The starting design was a 63-residue minibinder with three helices, modelled against ZnuC, the ATP-binding protein of a zinc importer from Bacillota.

Target: MKAIEIKNANFAYDRDPVLRDLNLTLMNKEKITIIGGNGVGKTTLIKVIIGELKLKSGQIKIFEEDLNINSLKKIGYVPQSQKENLYTFPISVKELVTLQLYESMGMIKIPRKIHYDKTMELLKKMNLEKYADYPLRDLSGGLRQRVVITRALMNNPEILIFDEPTSGVDENSKRQFAKTIEDLNTNFDVSIILITHELDWVKNNLQMDRFYELKKGGLELVTV

Starting design: MKKEITLLGLIPYLEEKAEEKFREFYGDNDDPDDLEIFVNRRVMNLIFVEDAIDELIEEVAAQ

Binder helix 1 laid L7 and I11 against a largely nonpolar target patch around L99, Y102 and P111. Helix 2 stretched from the target's E52 and L72 to its Y102 and E103, while helix 3 covered its Y77, P79, L86 and F89.

All structures and effects described here came from comparing computed complexes, and none was measured. Each mutant was compared with the parent sequence, the best design up to that point. Mutated positions always belong to the binder.

## Mutant 1: positions 15 and 45

E15->Y + N45->I appeared to impair predicted binding severely. In the parent, E15 hydrogen-bonded to target Y102, and N45 to target R151. The mutant could not be placed reliably, so its contacts were unknown and neither mutation could be singled out.

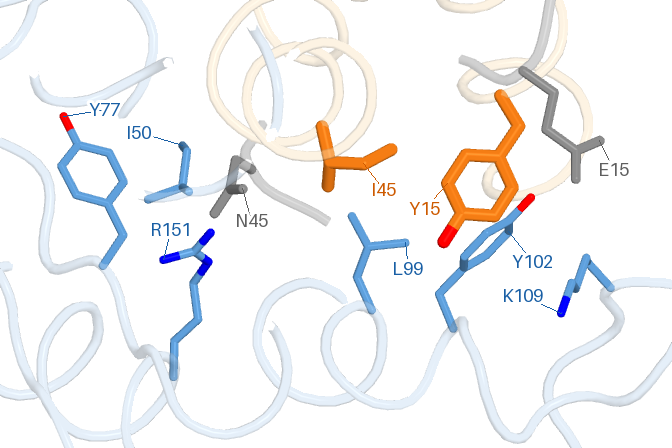
E15->Y + N45->I overlaid on the parent's pose near target Y102 and R151, with old side chains gray, new ones orange and target residues blue. The close-ups each come from a single predicted structure, whose polar contacts are dashed; only those that persist from model to model count as bonds in the text.

## Mutant 2: positions 2 and 11

With K2->R + I11->Q in the sequence, predicted affinity was lower. Position 2 only grazed the target either way. I11 had rested on target L99, Y102 and M105, whereas glutamine met Y102 and K109. A polar amide may have suited this greasy patch poorly.

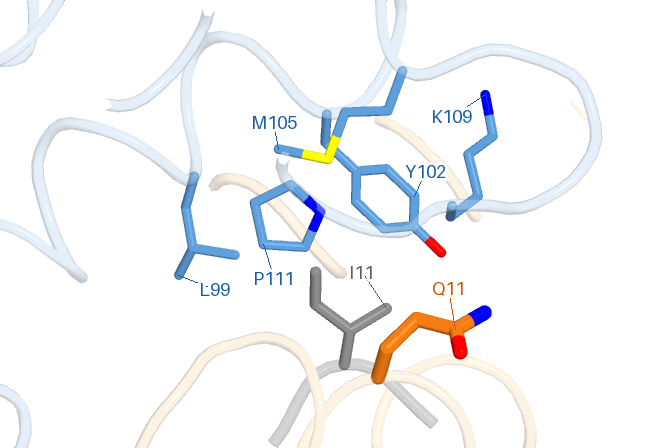
I11->Q beside target L99, Y102, M105 and K109.

## Mutant 3: position 56

Against the parent, L56->I likely tied on predicted binding. Isoleucine largely withdrew from target F89, but the binder's neighbouring I57 came to rest on that ring, perhaps compensating.

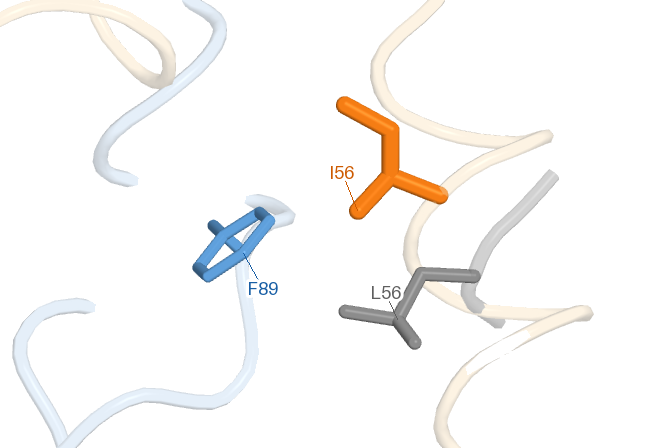
L56->I beside target F89.

## Mutant 4: positions 15, 26 and 44

E15->R + Y26->H + M44->L appeared to weaken modelled binding greatly. R15 lost the hydrogen bond to target Y102, and H26 lost the one to the backbone of target K54. L44 kept its backbone bond to target R151 but traded the target's Y102 and E103 for L99. Any of these changes could have contributed.

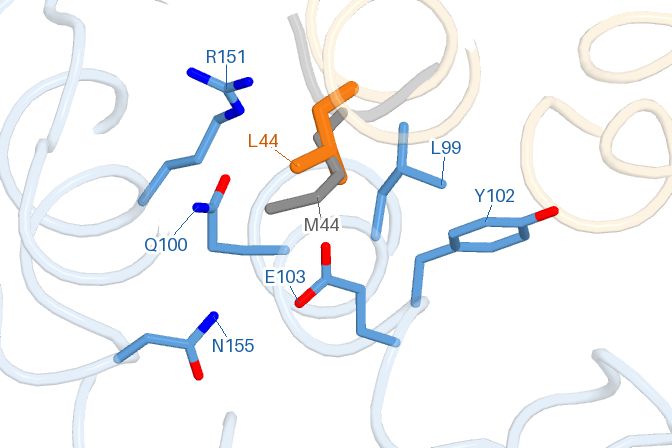
M44->L among target L99, Q100, Y102, E103 and R151.

## Mutant 5: position 53

Once I53->R was introduced, expected affinity was far lower. Isoleucine had packed against target N85 and F89, and the mutant had no dependable pose. A long, charged side chain was probably a poor replacement for compact hydrocarbon at this spot on helix 3.

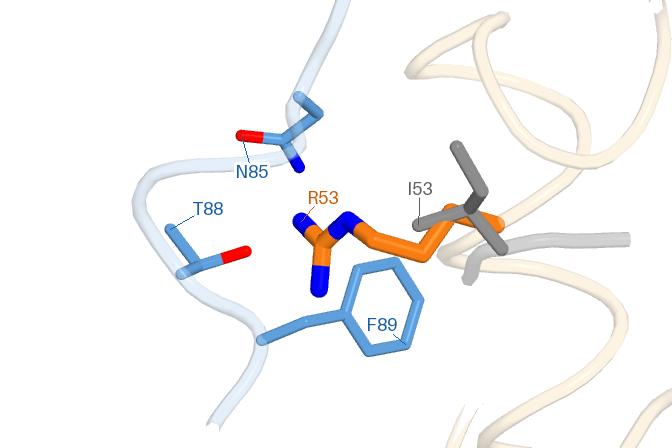
I53->R near target N85 and F89.

## Mutant 6: position 47

Compared with the parent, I47->E likely won on predicted binding. Isoleucine had touched target Y77, P79 and L86, and glutamate kept only P79. However, the binder's N45 gained a hydrogen bond to target E52 and packing on Y77. The benefit may have come from this nearby resettling, since position 47 itself lost contacts. The mutant became the parent.

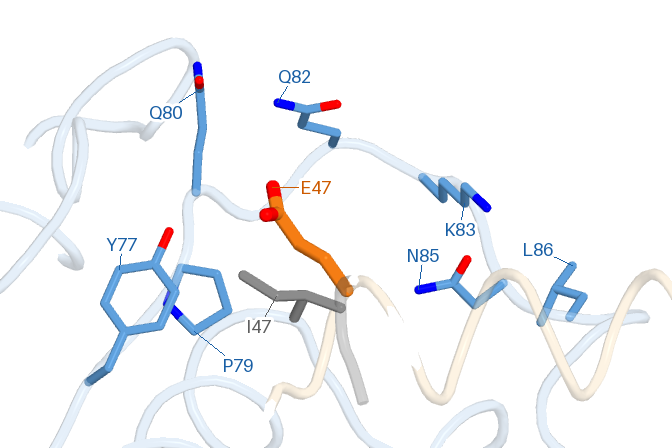
I47->E beside target Y77, P79 and L86.

## Mutant 7: position 15

E15->Q appeared to have no real effect on computed binding. Glutamine preserved both the packing and the hydrogen bond with target Y102, suggesting that the negative charge was dispensable. The parent kept E15.

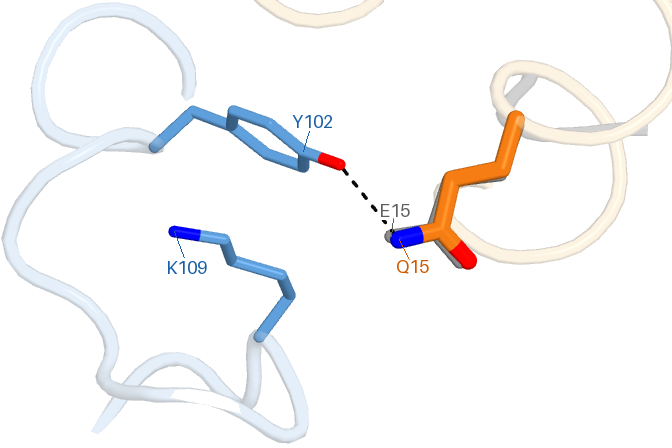
E15->Q beside target Y102 and K109.

## Mutant 8: positions 5, 7 and 50

With I5->F + L7->R + E50->V in place, predicted affinity dropped sharply. Position 5 lost target P90, and position 50 lost target F89. L7 had nestled among the target's E95, T98, L99 and P111, but arginine merely brushed E95. A charge in that largely nonpolar site was a plausible cause, though it was not tested alone.

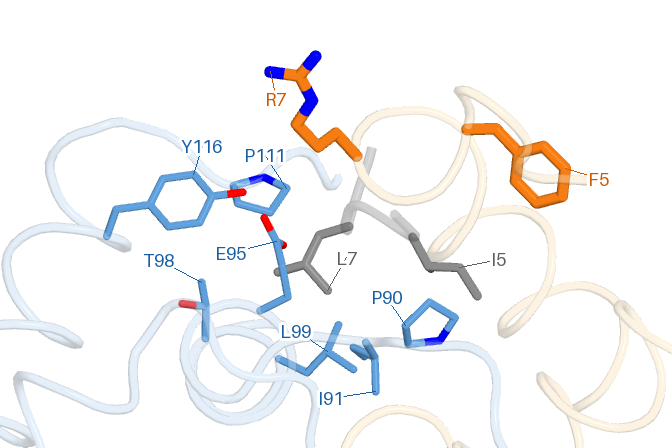
L7->R + I5->F near target P90, E95, L99 and P111.

## Mutant 9: positions 7 and 44

Set against the parent, L7->F + M44->N likely won on modelled binding. F7 retained target E95, L99 and P111 and reached I91 in place of T98, so the ring may have filled the site better. N44 gave up target Y102 and E103 but kept Q100 and the backbone bond to R151. Their separate contributions were unknown, and both were carried forward.

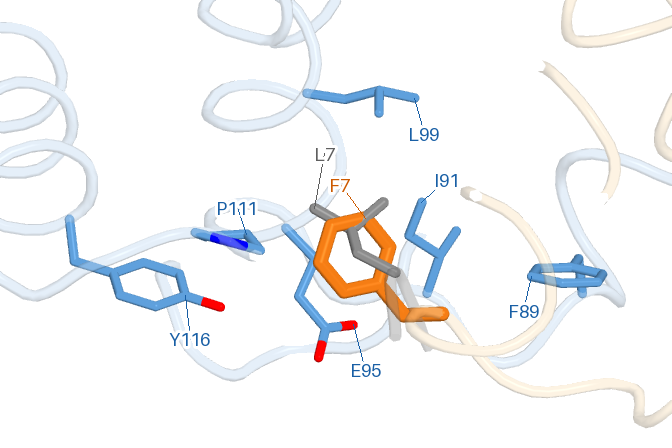
L7->F, with the old binder overlaid on the new pose, among target I91, E95, L99 and P111.

## Mutant 10: positions 34 and 37

D34->E + I37->F appeared to leave predicted binding about the same. Neither acid at position 34 held a lasting contact. F37 added target L72 to the I69 that isoleucine already touched, but without a net gain, and the parent stayed.

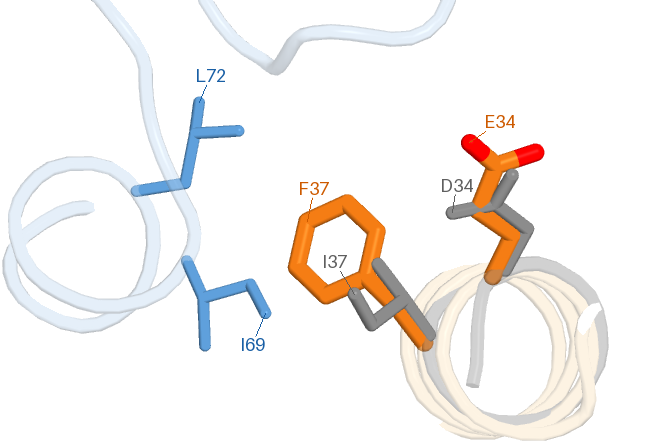
I37->F + D34->E, shown with target I69 and L72.

## Mutant 11: positions 5, 37 and 40

Once I5->L + I37->F + N40->I were in the sequence, computed affinity was higher. L5 kept target F89 and P90, while F37 spread from target I69 to N68 and L72. I40 met target Y102 and E103 as asparagine had, but offered a nonpolar surface to the tyrosine ring. Since I37->F had brought no gain in mutant 10, the other mutations or the combination may have mattered more. All three entered the parent.

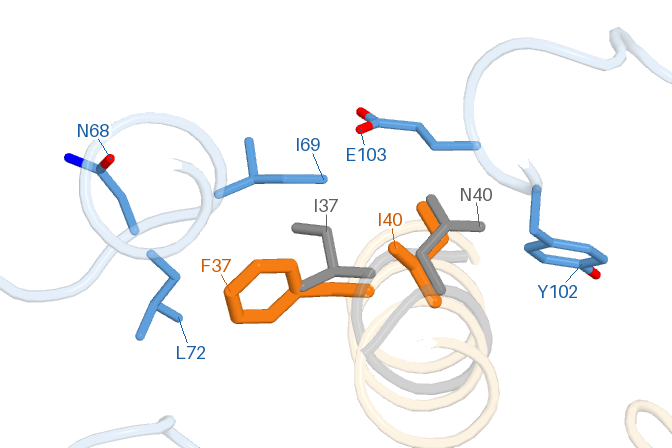
N40->I + I37->F against target N68, I69, L72, Y102 and E103.

## Mutant 12: position 40

Against the new parent, I40->W likely lost on predicted binding. Tryptophan kept target E103 but left Y102 for L72 and K73, and the binder's N44 lost a backbone hydrogen bond to target Q100. The indole was perhaps too bulky to sit where asparagine and isoleucine had.

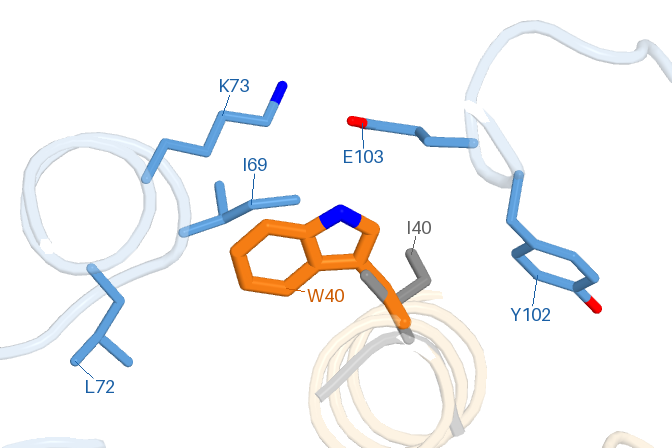
I40->W among target L72, K73, Y102 and E103.

## Mutant 13: positions 6, 37 and 43

T6->V + F37->S + V43->I appeared to impair modelled binding. V6 settled onto target F89 and P90, which the binder's L5 vacated. The small S37 kept target I69 but lost N68 and L72, while I43 reproduced valine's contacts with target L99, Y102 and R151. Lost packing at position 5 or 37 may have been responsible.

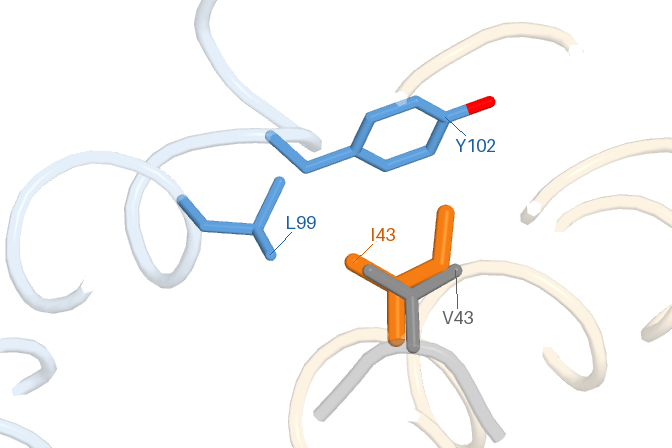
V43->I beside target L99 and Y102.

## Mutant 14: position 11

With I11->Y in the sequence, expected affinity was much lower. Tyrosine kept isoleucine's contacts with target L99, Y102, K109 and P111 and added M105, so the contacts did not explain the loss. Taken with mutant 2, this suggested a site that tolerated neither extra bulk nor polarity well.

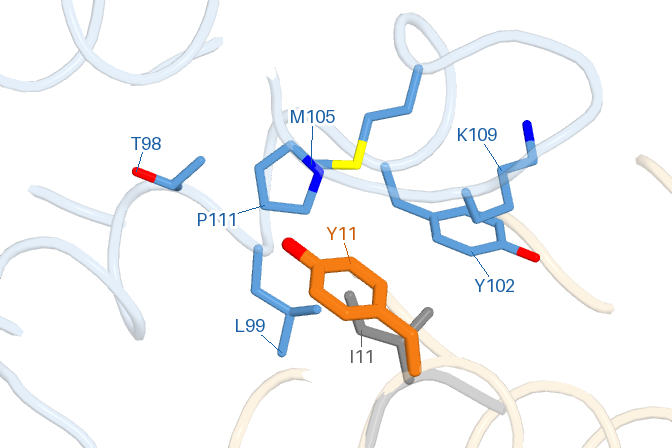
I11->Y among target L99, Y102, M105, K109 and P111.

## Mutant 15: positions 15, 50 and 51

Relative to the parent, E15->P + E50->Q + D51->E likely tied on predicted binding. P15 still touched target Y102 but lost the hydrogen bond, and E51 lost aspartate's salt bridge to target K83. Q50 kept the target's K83 and L86, added Q82 and hydrogen-bonded to the K83 backbone, possibly offsetting those losses. The parent was retained.

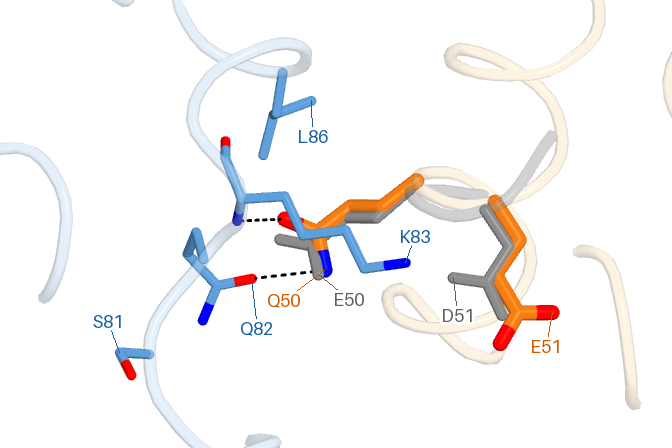
E50->Q + D51->E near target Q82, K83 and L86.

## What the predictions favored

The best design was mutant 11, which carried I5->L + L7->F + I37->F + N40->I + M44->N + I47->E. Its interface was confidently modelled, and its predicted binding was far better than that of the starting design.

Final design: MKKELTFLGLIPYLEEKAEEKFREFYGDNDDPDDLEFFVIRRVNNLEFVEDAIDELIEEVAAQ

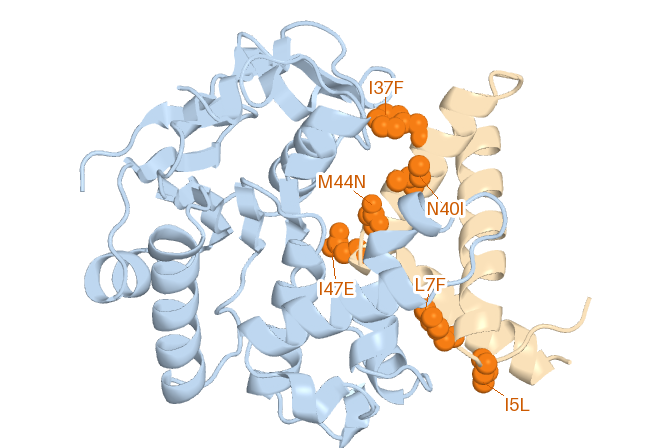
The final complex, with the target pale blue, the binder pale orange and side chains that differ from the start as orange spheres.

The predictions favored nonpolar cover for the target's L99, Y102 and P111, supplied by phenylalanine at binder position 7 and medium-sized aliphatic residues at 11, 40 and 43. Target F89 was covered by the binder's L5, L10, I53 and L56, and target I69 and L72 by F37, although that ring's own benefit was uncertain.

Polar residues suited the end of helix 2 and the start of helix 3. In the final model, binder R42 and N45 bonded to target E52, and the backbone at 43 and 44 bonded to target R151. Binder E47 hydrogen-bonded to target Y77 despite the like charge of target D163 nearby, while binder D51 and D54 paired with target K83. Position 15 accepted glutamate or glutamine.

The clearest things to avoid were arginine at binder position 53, tyrosine at 11 and tryptophan at 40, each predicted to weaken binding on its own. Arginine at 7, glutamine at 11 and serine at 37 were also suspect, but appeared only alongside other mutations.